# Reading a minibinder interface on a DUF7716 domain

The target is a DUF7716 domain-containing protein from Rhodobacterales, and the sequence used here may be just one domain of it.

Target sequence: MIDTTLGDIMENLDRFSWKDWVFIQIEEKISSSSRCLVIDTNEAELGSDNFTPLAAERLGMKEFLSIQDLQGVLKYLAHYQTNASTAAKCAAATYYFEYDAFMPSEMLNRAGFAGGSNS

The starting design, a minibinder of 92 residues: GKYYILKVVAERFNKNTLLVTIILLEFEDGEYRKLRKERLKVPGKLKEEVAEIFKSKGFISGEKKSESKEDALKVLEEILEAIEEAEERAKQ

Predicted complex (target, then binder):
Amino acid sequence: MIDTTLGDIMENLDRFSWKDWVFIQIEEKISSSSRCLVIDTNEAELGSDNFTPLAAERLGMKEFLSIQDLQGVLKYLAHYQTNASTAAKCAAATYYFEYDAFMPSEMLNRAGFAGGSNS
Amino acid sequence: GKYYILKVVAERFNKNTLLVTIILLEFEDGEYRKLRKERLKVPGKLKEEVAEIFKSKGFISGEKKSESKEDALKVLEEILEAIEEAEERAKQ
């Protein structure tokens, strides 16, 4: 189990197992500074709902995305921006969580992440 | 013009549970708008049944376009019902 931030996860995806899941406080605004747990859901002790890992339940966290999902998010983002900022990566992950669709470049520009090669 | 996209995804959460997501989007002017999202915790042993349900509703690539919001909502409700029935059968 790893306790870190969403920004750290998005910058270091190759350090995590593709089958692990990210847990986050989904009722709060999600940003690069949002606290996350990365958990091997096959090994974790489960909480009261027999689904959510006990460690995540204790922090009021819910399942966000798997590491595999996040790898796909960054792969898609790379088609539009070679050096996307941490904030842009986190925005793309949040978009994917909300829509089950990759964030289009049009949305990225509107959110103010234009010129990802400079960030 | 405006059209609707119904997406279905089944992803293994652990050996006991699939996370099944069903989301209805409206696409207009280069943007999605989320109309409905269902995220279900389904017993992992039902993976093949869920895949067959998706296939029976015409999901080859995990999504379907529709020009009718009502038709897409009907399919969404049919999928939810079919998964519930599969879960009830599995309790026996």
């Amino acid at each position: 189990m790893i306790d870190t931030t969403l920004g750290d996860i998005m910058e270091n995806l190759d350090r995590f197992s593709w089958k692990d899941w990210v847990f986050i406080q989904i009722e709060e605004k999600i940003s690069s500074s949002s606290r996350c747990l990365v958990i091997d859901t096959n090994e974790a002790e489960l909480g009261s709902d027999n689904f959510t890992p006990l460690a995540a339940e204790r922090l009021g966290m819910k399942e966000f995305l798997s590491i595999q999902d996040l790898q796909g998010v960054l792969k898609y983002l790379a088609h539009y921006q070679t050096n996307a900022s941490t904030a842009a990566k986190c925005a793309a992950a949040t978009y994917y969580f909300e829509y089950d669709a990759f964030m289009p470049s049009e949305m990225l520009n509107r959110a103010g992440f234009a010129g990802g090669s400079n960030s | 013009g405006k059209y609707y996209i119904l997406k279905v995804v089944a992803e293994r959460f652990n050996k006991n549970t699939l996370l099944v997501t069903i989301i209805l989007l409206e696409f207009e002017d280069g943007e999605y708008r989320k109309l409905r999202k269902e995220r279900l915790k389904v017993p992992g042993k039902l993976k093949e049944e869920v895949a067959e349900i998706f296939k029976s509703k015409g999901f080859i690539s995990g999504e379907k376009k529709s020009e009718s919001k009502e038709d897409a909502l009907k399919v969404l409700e049919e999928i939810l019902e079919a998964i519930e029935e599969a879960e009830e059968r599995a309790k026996q």

The target's site includes strand residues W21, F23 and E63 to L65, with loop residues such as T41, N42 and F51. It extends to helical D69, the stretch from Y95 to A101, and M107 and R110. The binder meets it with three strands.

All structures and outcomes here are a computer model's predictions, not laboratory measurements. Each variant is compared with the incumbent, the best design so far, and every change is made in the binder.

## Across the binder's sheet

The variant combining E11H and L19Q ranks far worse than the starting design. On the binder's first strand, E11 lies against the target's W21 and hydrogen bonds to its S66, close to the like charge of its D69. L19, on the second strand, also touches that tryptophan. The variant has no reliable predicted placement, so its contacts cannot be read. Making a hydrophobic contact polar is a plausible cost, but either change could be responsible.

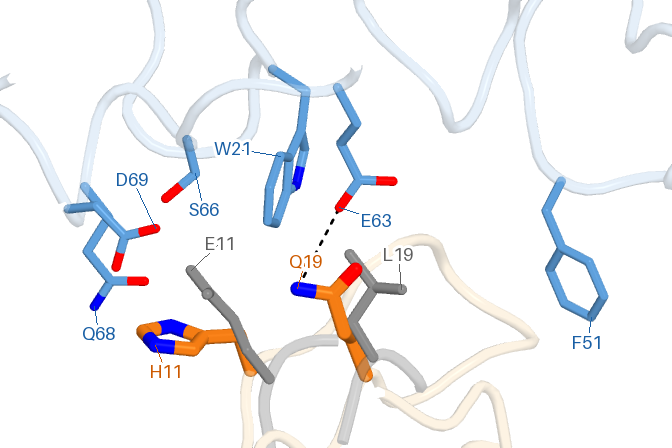
E11H and L19Q near the target's W21, S66 and D69, with old side chains in gray, new ones in orange and target residues in blue. Here and below, any dashes link polar atoms that lie close in one sampled model; the text goes by what most predictions agree on, which may be fewer bonds.

Together, K41Y and D71F are predicted to be strongly deleterious. The binder's K41, on the third strand, rests against the target's F51, while D71 sits in the binder's second helix without a consistent target contact. An aromatic partner for phenylalanine sounds reasonable, yet no convincing complex emerges, and the two changes cannot be separated.

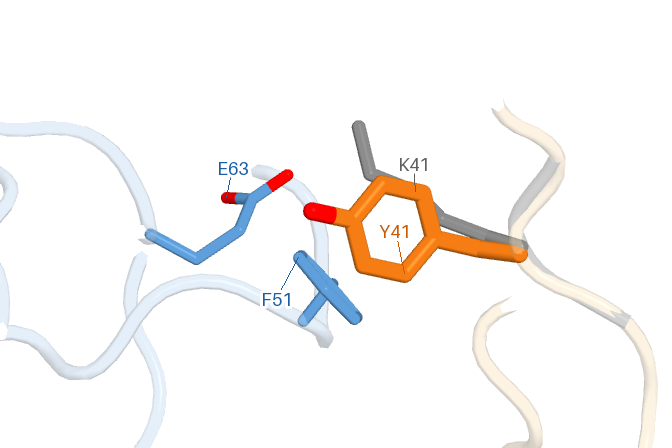
K41Y, overlaid on the earlier design's pose, beside the target's F51 and E63.

Pairing R12N with K37E also ranks far worse. The binder's R12, on the first strand, only grazes the target's W21, but K37, on the third, hydrogen bonds to the backbone of the target's F97. Glutamate cannot donate such a bond, which may be why the binder's position becomes uncertain, although R12N could contribute.

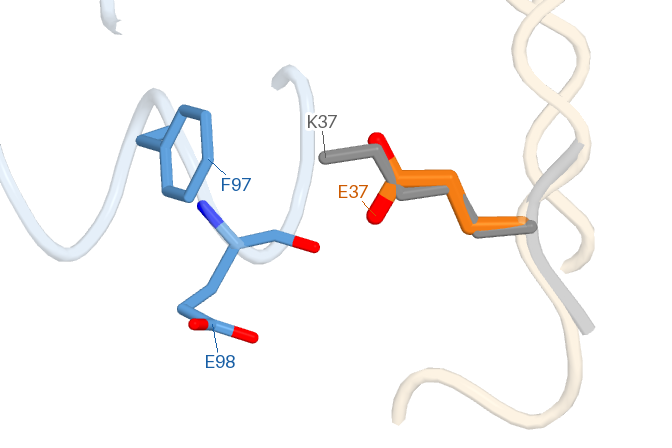
K37E, overlaid on the earlier design's pose, beside the target's F97 and E98.

K37Y alone is predicted to be highly deleterious. The lysine's bond to the target's F97 backbone gives way to a complex that cannot be modelled with confidence. Tyrosine can donate a hydrogen bond, but it is rigid and uncharged, so this position probably needs lysine's flexible reach or its positive tip.

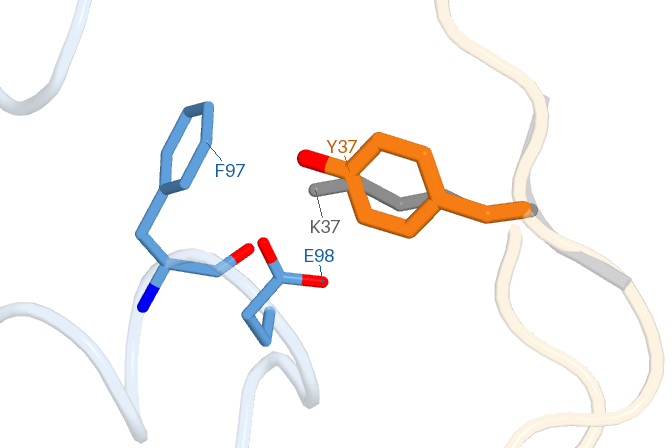
K37Y, overlaid on the earlier design's pose, with the target's F97 and E98.

With E31T and K41E, the design ranks much worse. On the binder's third strand, E31 touches the target's M107 and forms a salt bridge with its R110, which short, neutral threonine cannot reproduce. K41E puts an acid by the target's F51 and near its acidic E63. Either could explain why no dependable arrangement is found.

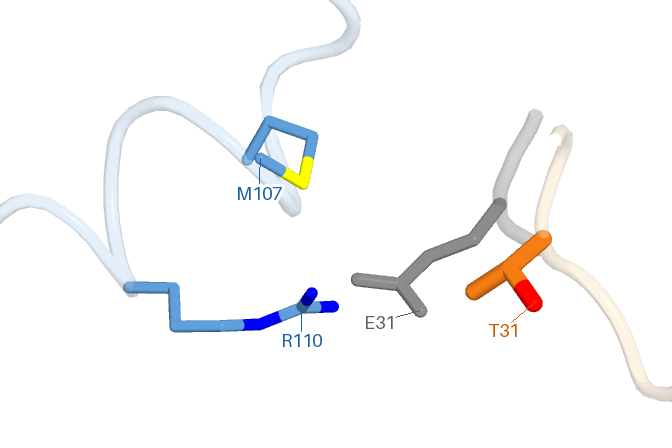
E31T, overlaid on the earlier design's pose, near the target's M107 and R110.

The combination of F13L and K34E is predicted to be severely deleterious. The binder's F13, on the first strand, nestles among the target's W21, F23, T41 and F51, and its backbone hydrogen bonds to that threonine. K34, on the third strand, pairs with the target's E98 and leans on its Y99. The variant has no trustworthy placement, perhaps through lost aromatic surface, repulsion between glutamates, or both.

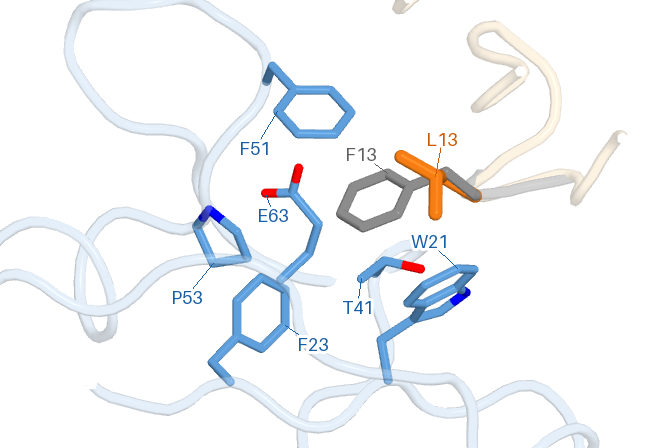
F13L, overlaid on the earlier design's pose, among the target's W21, F23, T41 and F51.

F13E with L19R falls far below the incumbent. Both original binder side chains are hydrophobic and touch the target's W21, and both replacements are charged. The predicted complex is too uncertain to inspect, but burying charges among aromatic rings generally means stripping away their water at considerable cost.

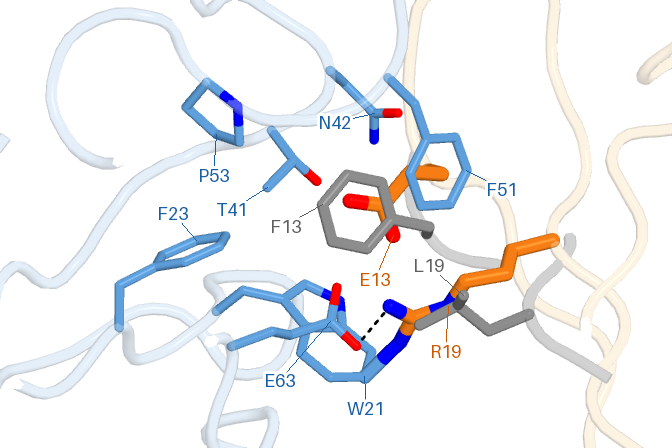
F13E and L19R with the target's W21, F23, T41 and F51.

## Around the target's Y99 and W21

A variant carrying L25A and E31R ranks far worse. The binder's L25, on the second strand, only brushes the target's Y99, and alanine makes no lasting contact. R31 loses the glutamate's contact with the target's M107 and its salt bridge to R110. The binder's Y32 now reaches the target's Y99, evidently without compensating. Charge reversal beside an arginine is the likelier cause, though it is not tested alone.

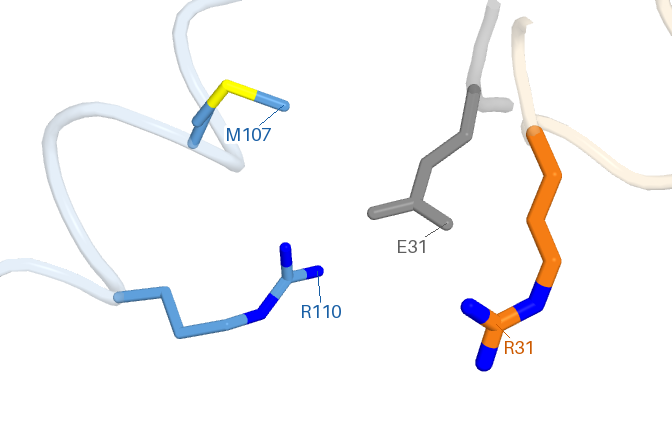
E31R near the target's M107 and R110.

On its own, L19K is predicted to be strongly deleterious. Leucine covers part of the target's W21, whereas with lysine the binder finds no well-defined position. This single change suggests that the spot needs a nonpolar side chain, consistent with the earlier variants containing glutamine or arginine here.

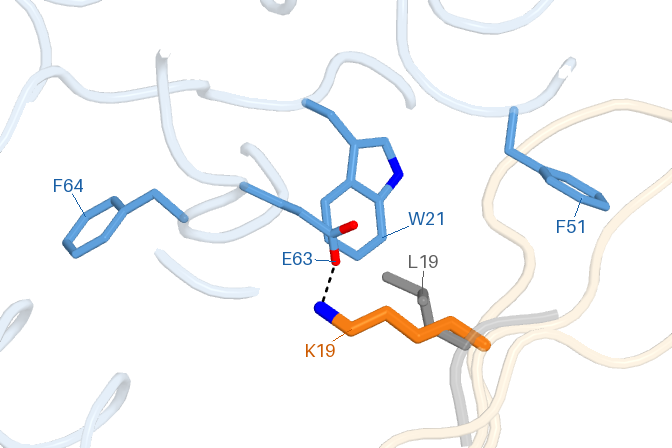
L19K beside the target's W21, F51 and E63.

K7V together with K34F ranks much worse. The binder's K7, on the first strand, donates a hydrogen bond to the backbone of the target's D100, which valine's side chain cannot do. Phenylalanine at 34 cannot keep the salt bridge to the target's E98, and it adds bulk near its Y99. With no credible complex to examine, the cost cannot be assigned to either.

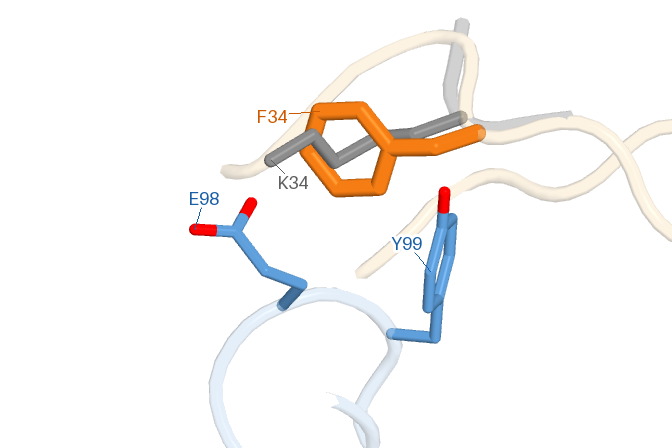
K34F, overlaid on the earlier design's pose, beside the target's E98 and Y99.

Y32V is predicted to be neutral. On the binder's third strand, tyrosine touches the target's A101, while valine touches its Y99 instead. One nonpolar contact seems to substitute for another, so the aromatic ring appears dispensable. The change is not kept.

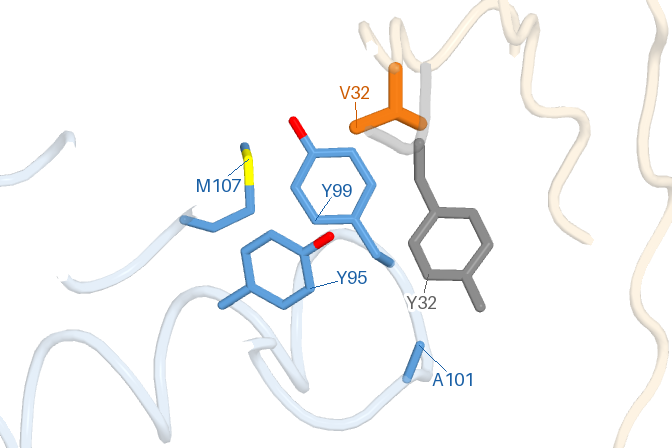
Y32V with the target's Y95, Y99, A101 and M107.

K34V leaves the ranking about the same. Valine stays against the target's Y99 but gives up the salt bridge to its E98, and the binder's F13 trades contact with the target's F51 for contact with its E63. The salt bridge apparently adds little, as is common for charge pairs exposed to water. The starting design remains the incumbent.

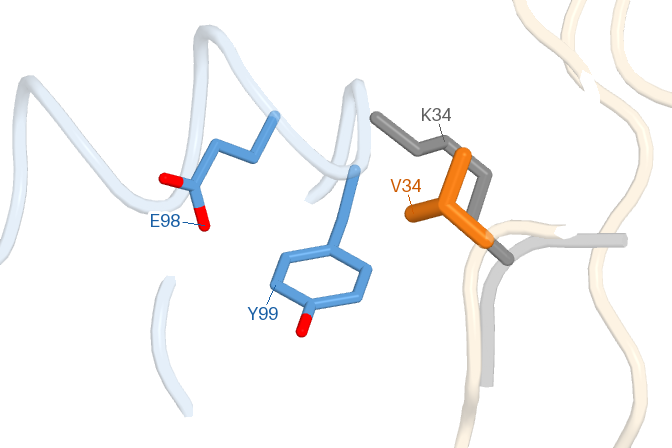
K34V beside the target's E98 and Y99.

F13N by itself ranks far worse. The binder loses the ring that fits among the target's W21, F23 and F51, and its placement becomes unreliable. Asparagine could in principle keep the backbone hydrogen bond to the target's T41, so the missing hydrophobic surface is the more likely explanation.

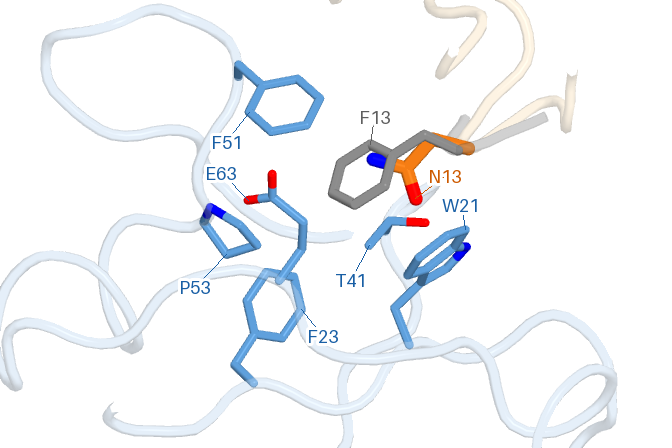
F13N, overlaid on the earlier design's pose, among the target's W21, F23, T41 and F51.

L19M is predicted to be deleterious, though less so than lysine there. Methionine keeps the contact with the target's W21 and also reaches its E63, while the binder's R12 gains a backbone hydrogen bond to that tryptophan. These added contacts do not explain the decline. Leucine's compact, branched shape may simply fit better.

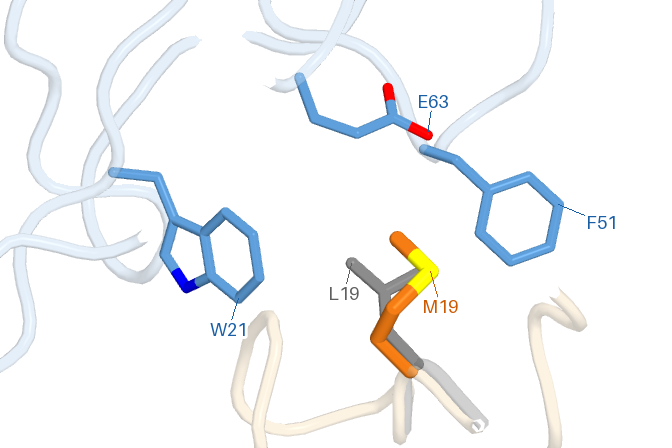
L19M near the target's W21, F51 and E63.

## The target's acidic residues and their neighbors

E11K is predicted to be beneficial, and this variant becomes the incumbent. Glutamate touches the target's W21 and hydrogen bonds to its S66, but sits near the negative charge of its D69. Lysine instead lies against that aspartate and forms a salt bridge with it. Turning repulsion into attraction probably outweighs the lost hydrogen bond and the loss of contact between the binder's K34 and the target's Y99.

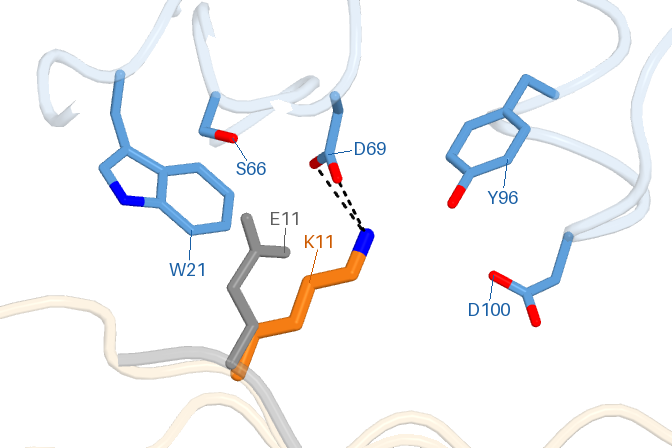
E11K with the target's W21, S66 and D69.

Added to E11K, K34A ranks better and is carried forward. The binder's lysine forms a salt bridge with the target's E98, whereas alanine hardly reaches that residue or the neighboring Y99. The contacts offer no clear reason for the gain. Together with the neutral result for valine, it suggests that the bridge is expendable and a small side chain sits comfortably here.

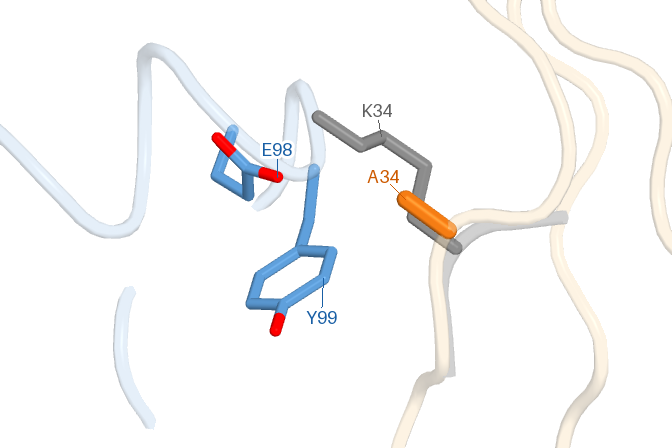
K34A beside the target's E98 and Y99.

K11R ranks far worse than this new incumbent. Arginine preserves the salt bridge to the target's D69, adds one to its D100, hydrogen bonds to its Y96 and touches its W21. Elsewhere, the binder's E31 and A34 gain contact with the target's R110 and Y99, respectively. None of this accounts for the drop. The larger head group may fit awkwardly, but in any case positive charge alone is not enough, and lysine stays.

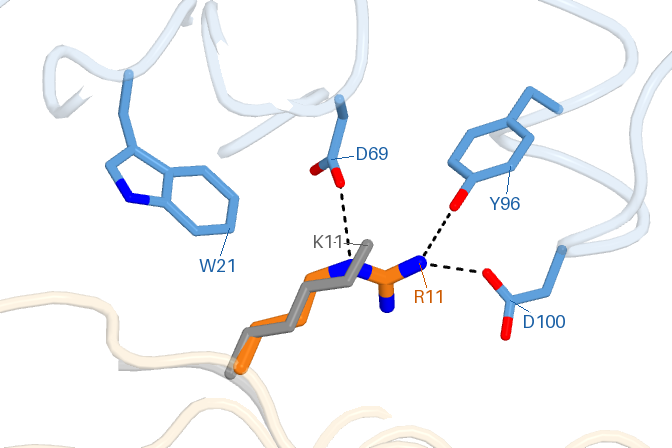
K11R among the target's W21, D69, Y96 and D100.

## The flanks and the aromatic cluster

I23L combined with K41P is predicted to be beneficial, and both changes join the incumbent. On the binder's second strand, position 23 shifts its contact from the target's D100 to its Y99. In the outgoing incumbent, K41 forms salt bridges with the target's D49 and E63, hydrogen bonds to its T52 and touches its F51. Proline keeps only the F51 contact. Meanwhile, the binder's F13 regains the target's F51, and its E31 regains the target's M107. Better nonpolar fit may outweigh the lost polar bonds, but neither change can take the credit alone.

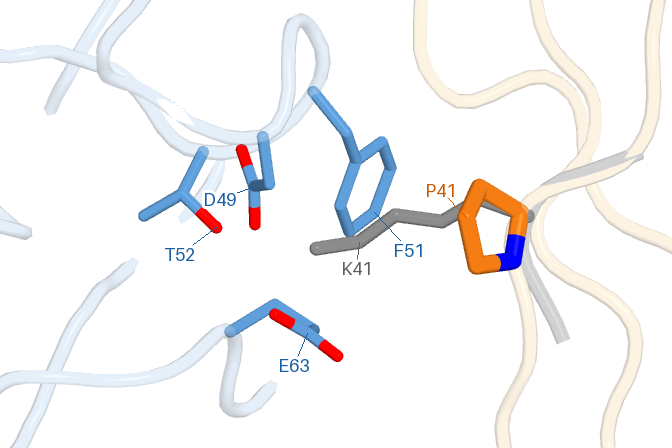
K41P with the target's D49, F51, T52 and E63.

The variant with K7R and F13L ranks worse, and neither change is kept. The binder's K7 hydrogen bonds to the backbone of the target's Y99 and D100 and lies against that aspartate, while arginine retains only the Y99 bond. Leucine at 13 keeps the target's W21 and the backbone bond to its T41 and reaches its E63, but no longer nestles against its F23, T41 or F51. The binder's E31 and K37 also lose nonpolar contact with the target's M107 and F97, respectively. Either change could be loosening the fit.

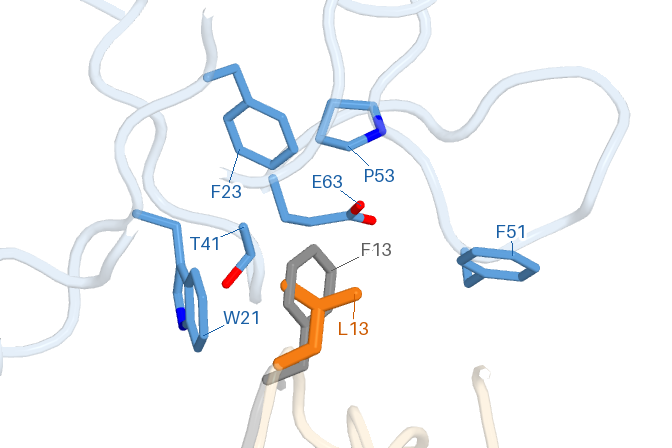
F13L among the target's W21, F23, T41, F51 and E63.

## The whole interface

The best design carries E11K, I23L, K34A and K41P. It ranks far better than the starting design, and its interface is predicted with confidence.

Final sequence: GKYYILKVVAKRFNKNTLLVTILLLEFEDGEYRALRKERLPVPGKLKEEVAEIFKSKGFISGEKKSESKEDALKVLEEILEAIEEAEERAKQ

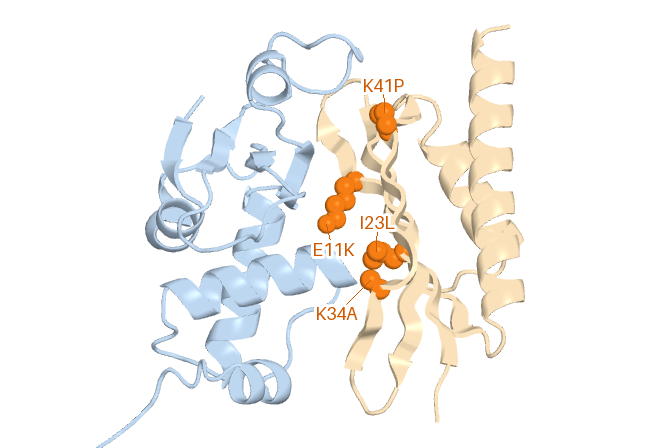
The final complex, with the target in pale blue, the binder in pale orange and side chains that differ from the start as orange spheres.

The predictions favor a hydrophobic anchor on the target's W21, F23 and F51, built from phenylalanine at binder position 13 and leucine at 19. Every variant with a polar or charged replacement at either position ranks far worse, and even methionine at 19 loses ground.

Around that anchor, the favored polar contacts are specific. Lysine at binder position 11 suits the target's D69, where both glutamate and arginine rank worse. Lysine at 37 bonds to the target's F97 backbone, and tyrosine is a poor substitute. K7 at the target's Y99 and D100 backbone and E31 at its R110 also look worth keeping, although they are only changed in pairs. The binder's N14, K15, T17 and R39 contribute contacts but remain untested.

Elsewhere, the predictions favor modest nonpolar side chains: alanine at binder position 34 and, as a pair, leucine at 23 against the target's Y99 with proline at 41 against its F51. Position 32 tolerates tyrosine or valine. They argue against burying charge in the aromatic cluster, placing like charges together, and assuming that extra salt bridges make a better design.